Designing a minibinder against a Lysobacter DUF4279 domain-containing protein

The binder covers a set of the target's strands and the loops beside them, a surface that mixes aromatic, aliphatic and charged side chains. The binder itself has 76 residues and four helices.

Target sequence: MSEPSSTACLRIWGDTLIPDEVSLLLGAQPTHARIKGEVTVGKALGRQYVAKTGTWHFNASPRSPSDLDAQVSEIFAALSHDARVWEQLRLHFELDLFCGVFMVESSHGIGLCSENLRLLGERRISMECCVYAPCSED

Starting binder: SESEEGLSEEEQEDAKLANEVMKVLRKNLKRLKKEVKSPKSADKVLRQIAKRNKAVKKMLKKMGGILAEEVYNLVD

Modelled complex:
């Protein structure tokens, strides 16, 4: 039986981003990070690129069945609770929460509790969600 | 590559998909240069391209934000 699933990733980026400094401020190691100017080979396209900006990403554990609310809670529980840290990050960097929802039925509900909505709002973190319709062939 | 010995069947399929997506990106280069200013705007443009392109849609489902980051970095 297939079940709907979800992913969530906090993304932070900016030209002056130093991954180790963000890790220290937030109290956690990133899932993925780049310093501006880093030369690397892209995992998706297999092409060499020079990182145009610094990045710091932190993924929640993937969930099946889908539970974006739990994933948002997981991310913020792992990171600093200090509002001043988040304000410092917002002053220098862009932040968003990048999510994926993989549907299996013709409809799927998504909900966030009021505390998680407060945490996103206070930190001025927008939520970007890619919602994937069920595959018609199986 | 000078030698592709040792590539699994899955790795060969991944390389084929990557090449197909690169062809689509090159066809859309003017739009990408104009609209992609960040990893976030790369996501938005890629989702629009995926509406009419199976290869881009497949890679977005497989790689998600990794694809957007690479597109952002490859666009002048």
């Amino acid at each position: 039986m297939s079940e709907p699933s979800s992913t969530a990733c906090l993304r932070i980026w900016g030209d002056t981003l130093i991954p180790d400094e963000v890790s220290l401020l937030l109290g956690a190691q990133p899932t993925h990070a780049r310093i501006k100017g880093e030369v690397t080979v892209g995992k998706a396209l297999g092409r060499q690129y020079v990182a145009k900006t610094g990045t710091w990403h932190f993924n929640a554990s993937p969930r099946s069945p889908s539970d974006l609310d739990a994933q948002v809670s997981e991310i913020f529980a792992a990171l600093s609770h200090d509002a001043r840290v988040w304000e410092q990050l917002r002053l220098h960097f862009e932040l968003d929460l990048f999510c994926g929802v993989f549907m299996v039925e013709s409809s799927h509900g998504i909900g966030l509790c009021s505390e998680n909505l407060r945490l996103l709002g206070e930190r001025r973190i927008s939520m970007e969600c890619c919602v994937y319709a069920p595959c018609s062939e199986d | 590559s000078e030698s592709e010995e040792g590539l699994s069947e899955e790795e060969q399929e991944d390389a084929k998909l990557a090449n197909e997506v690169m062809k689509v990106l090159r066809k859309n280069l003017k739009r990408l240069k104009k609209e992609v200013k960040s990893p976030k705007s790369a996501d938005k443009v890629l989702r629009q391209i995926a509406k009419r392109n199976k290869a881009v849609k497949k890679m977005l489902k497989k790689m998600g934000g990794i694809l957007a980051e690479e597109v952002y970095n490859l666009v002048d």

Every structure here, and every gain, loss or tie, is a computational estimate rather than a measurement. Each round edits the best design so far and is compared with it.

Q: Where is M59→F predicted to land relative to the starting design?

A: About level, so the start is kept. In helix 3, phenylalanine rests against target A44 and L45 just as methionine does, suggesting that either hydrophobic side chain can cover this loop.

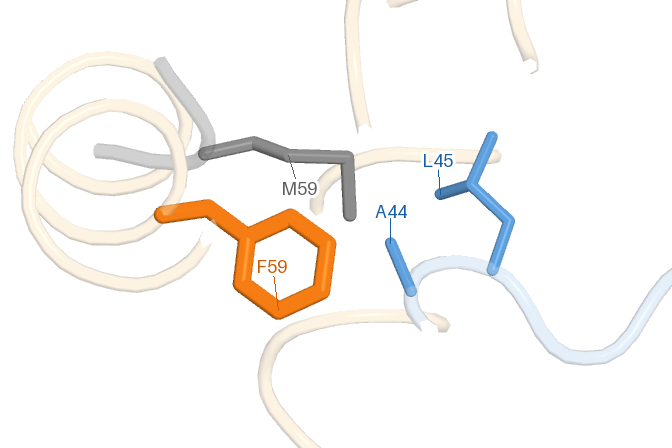
M59→F beside target A44 and L45, with the old side chain gray, the new one orange and target residues blue. In every panel, a dashed line is a polar contact in that particular model; a bond that most other predictions lack is treated as absent in the text.

Q: Does N73→E leave predicted affinity intact?

A: No, it drops sharply. Like asparagine, glutamate in helix 4 touches target Y49 and A51 and hydrogen-bonds to the target's K52 backbone. However, binder E69 stops packing on target H32, and binder L74 on target Y49. The longer, charged side chain may unsettle its neighbors.

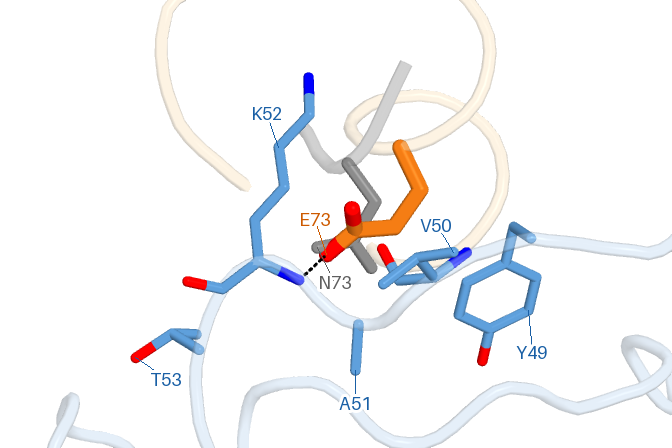
N73→E with target Y49, A51 and K52.

Q: Should we expect R26→Y/K44→E/R47→W to boost binding?

A: No, expect a decline. Binder Y26 replaces a like-charge encounter with target R47 by a hydrogen bond, and binder position 44 has no lasting contact either way. In helix 2, tryptophan lies against target C130 and Y132 but gives up the arginine's salt bridge to target E128, one possible cost.

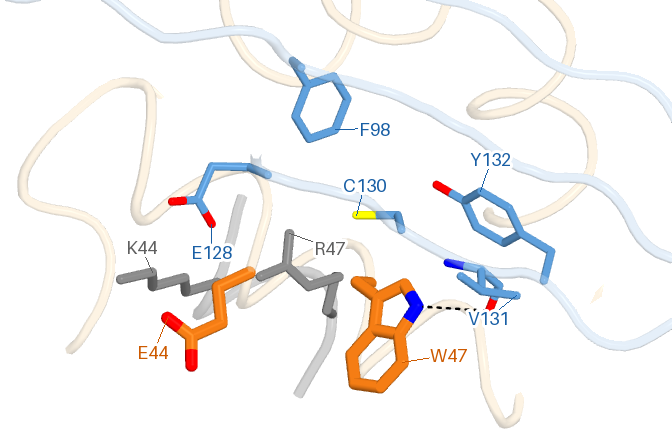
R47→W and K44→E with target E128, C130 and Y132.

Q: Is A18→Y/L67→S/E69→L bad news for predicted binding?

A: Yes, it suffers badly, and the binder shifts. Binder positions 18 and 67 both lose their hold on target L45. Binder L69 moves to target T55 and H57, unable to make glutamate's hydrogen bonds to target H32 and Y49. Any of these losses could contribute.

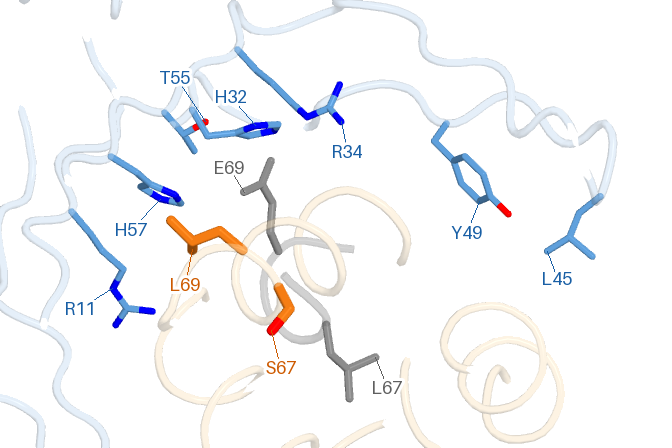
E69→L and L67→S with target H32, L45, Y49, T55 and H57.

Q: Where does S38→A/E69→S/E70→S land in the predictions?

A: Far below the best design so far, with no reliable placement on the target. Before the edits, binder S38 touches target W13, binder E69 bonds to target H32 and Y49, and binder E70 hydrogen-bonds to the backbone of target K43, A44 and L45. Serine is probably too short to replace either glutamate.

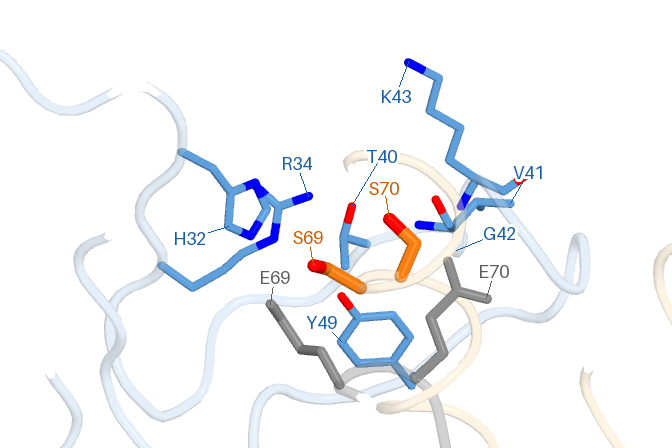
E70→S and E69→S, overlaid on the earlier pose, near target H32, G42, K43 and Y49.

Q: Does modelled affinity survive N73→L?

A: No, it falls steeply, and the binder's position becomes uncertain. Leucine is close to asparagine in size, but its side chain cannot hydrogen-bond to the target's K52 backbone. Together with the glutamate result, this suggests that both polarity and fit matter here.

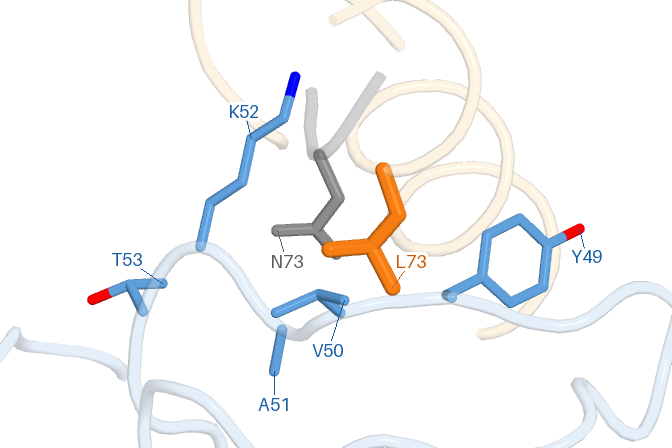
N73→L with target Y49, A51 and K52.

Q: Is S38→I likely to strengthen binding?

A: No, expect a large decline, with no dependable binding arrangement. The serine sits in the loop before helix 2, against target W13. Branched isoleucine might crowd that spot or distort the loop, but no contacts are available to confirm it.

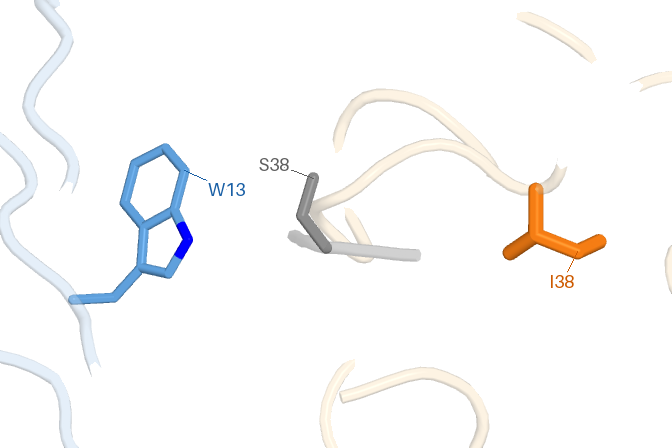
S38→I, overlaid on the earlier pose, beside target W13.

Q: Does K54→P spell trouble for binding?

A: No, predicted binding rises, and this becomes the best design so far. Neither residue at this helix 3 position keeps contact with the target, and binder D43 even approaches the like-charged target D96. The contacts do not explain the gain; proline may help set the binder's local shape.

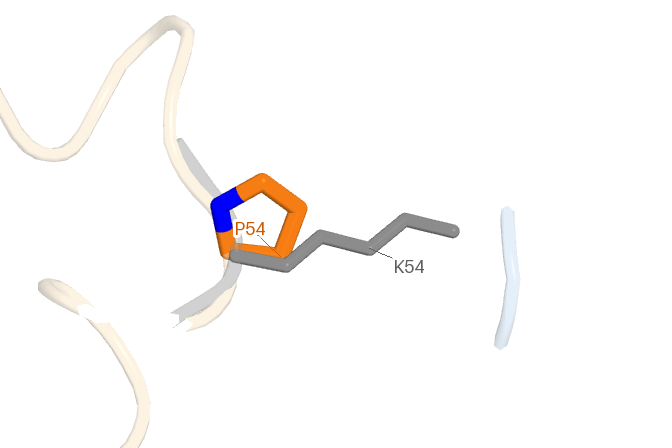
K54→P in superimposed binder models, with no target residue close enough to draw.

Q: Where does L29→A/K57→Y/I66→L stand in predicted binding?

A: Above the best design so far, so these edits are carried forward with P54. In helix 3, lysine touches target Y132 and bonds to the target's A133 backbone, whereas tyrosine spreads across target F102, Y132 and C135. Binder L66 settles against target H32, which isoleucine only grazes, and binder position 29 stays off the interface. An aromatic ring plausibly suits that hydrophobic patch, though no edit is tested alone.

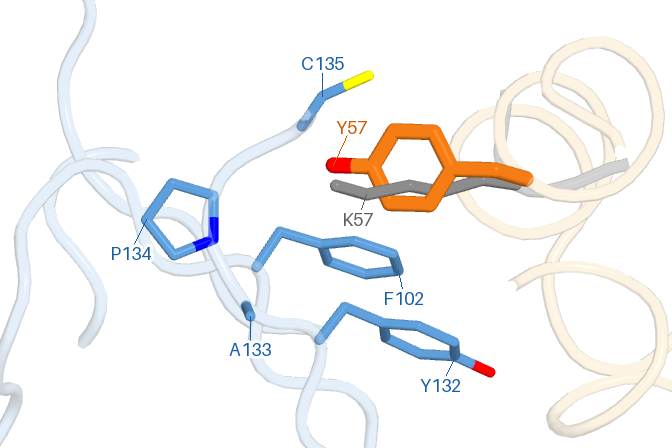
K57→Y with target F102, Y132 and C135.

Q: Does K40→E preserve computed affinity?

A: No, it drops. The lysine in helix 2 lies against target W13 and forms a salt bridge with target E128. Glutamate loses both and puts negative charge near E128, so repulsion probably replaces attraction.

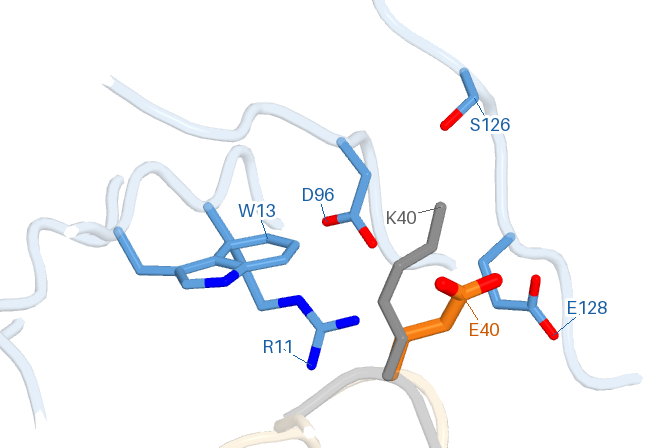
K40→E with target W13, D96 and E128.

Q: Should we expect stronger binding from K61→V/N73→Y/V75→Y?

A: No, expect much weaker binding. Binder V61 keeps lysine's contact with target F102, but binder position 75 loses its backbone hydrogen bond to target K52. Binder Y73 bonds to K52 through its own backbone, while binder E69 loses its bond to target Y49. A bulky ring at 73 may disturb helix 4.

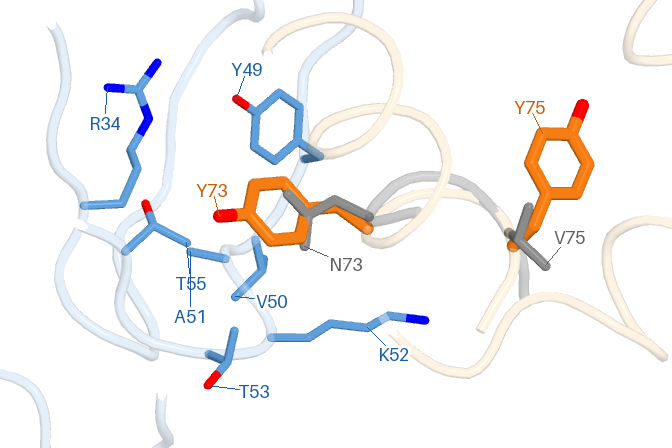
N73→Y and V75→Y with target Y49, A51 and K52.

Q: Is A18→L/K40→E/L66→P bad news for modelled binding?

A: Yes, it suffers heavily. Binder L18 still touches target L45, but binder E40 again forfeits the salt bridge, this time sitting near acidic target D96. Proline at binder position 66 loses leucine's contact with target H32 and may strain helix 4, adding to a charge reversal already unfavorable alone.

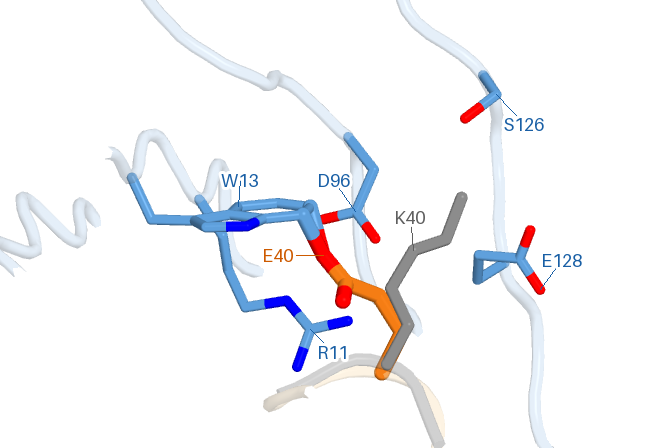
K40→E with target W13, D96 and E128.

Q: Where is M59→R/E69→R/L74→M predicted to land?

A: Far below the best design so far. Binder R59 gains hydrogen bonds to the backbone of target K43 and A44 but stops covering target L45. Binder R69 trades bonds to target H32 and Y49 for one to target T55, and approaches positive target R34. Binder M74 leaves target Y49 for L45. Repulsion and lost packing may outweigh the new bonds.

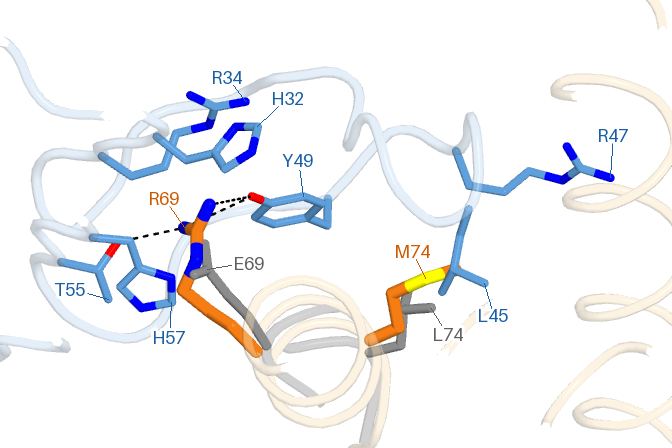
E69→R and L74→M with target H32, R34, L45, Y49 and T55.

Q: Does P39→Y/L67→Y/E70→K leave predicted affinity intact?

A: No, it plunges, and the binder moves. Binder Y39 adds target R11 and T55 to proline's contact with W13, but binder Y67 loses target L45. Binder K70 loses glutamate's whole grip on the target's K43–L45 backbone, probably because lysine cannot accept hydrogen bonds from backbone amides.

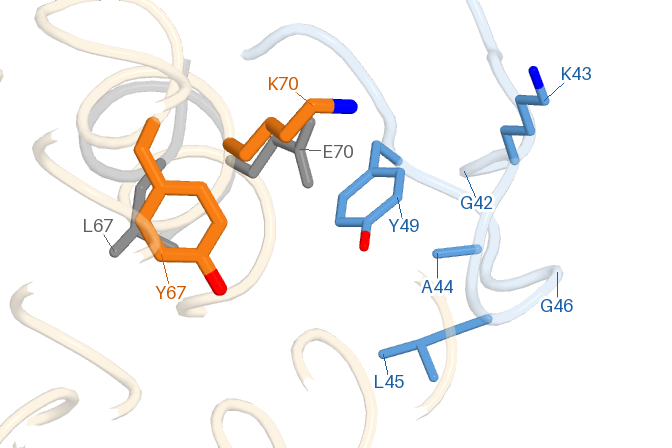
E70→K and L67→Y with target K43, A44, L45 and Y49.

Q: Should we expect L25→K to boost binding?

A: No, expect a steep decline. In the best design so far, this helix 1 leucine presses against target L45. Lysine makes no lasting contact, and the hydrogen bonds from binder N19 to target R47 and binder E69 to target H32 disappear. Charge seems poorly suited to the hydrophobic cluster around L45.

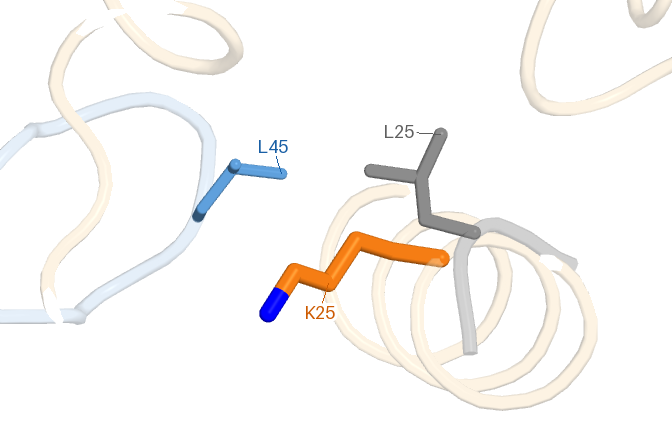
L25→K beside target L45.

Q: Is K40→Q/L67→P/N73→V bad news for predicted binding?

A: Yes, it suffers greatly. Binder Q40 keeps its packing and hydrogen-bonds to target D96, but lacks the salt bridge to target E128. Binder P67 loses target L45 and may bend helix 4, while binder V73 loses the bond to the target's K52 backbone. Their separate costs are unknown.

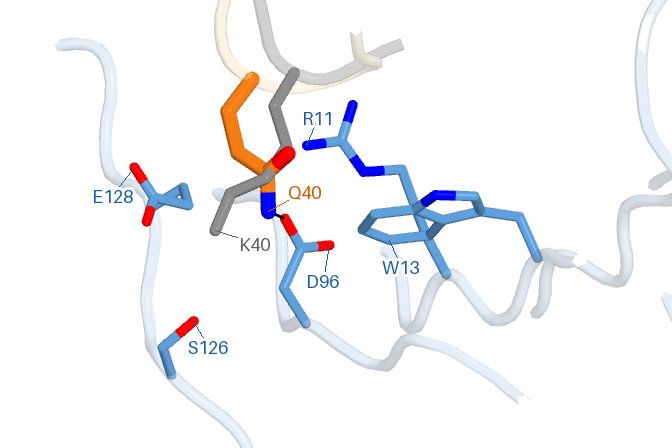
K40→Q with target W13, D96 and E128.

The best design overall carries L29→A/K54→P/K57→Y/I66→L. It is predicted to bind far better than the start, with a confidently modelled interface.

Final binder: SESEEGLSEEEQEDAKLANEVMKVLRKNAKRLKKEVKSPKSADKVLRQIAKRNPAVYKMLKKMGGLLAEEVYNLVD

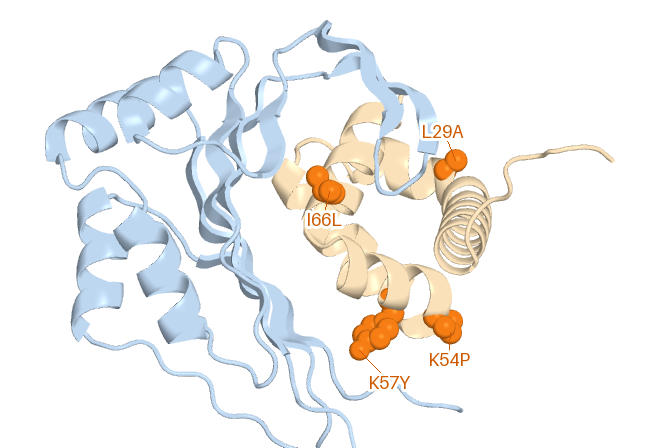
The whole final complex, target pale blue and binder pale orange, with side chains that differ from the start as orange spheres.

The predictions favor a hydrophobic cradle for target L45, built from binder A18, V21, M22, L25, M59 and L67, with phenylalanine tolerated at 59. Along helix 4, they favor asparagine at 73 for the target's K52 backbone. They also favor glutamates at 69, for target H32 and Y49, and at 70, for the target's K43–L45 backbone, though these are only ever changed alongside other edits.

Elsewhere, the predictions favor a positive binder K40 facing target E128, and the best design keeps binder D43 paired with target R11. Binder P54 helps without a direct contact. Binder Y57, on target F102 and Y132, and binder L66, on target H32, belong to a favorable combination with A29.

The binder edits to avoid on this evidence are lysine at 25, isoleucine at 38, negative charge at 40 and replacement of N73. Proline in helix 4 and changes to L67, E69 or E70 appear only in designs predicted to bind much more weakly.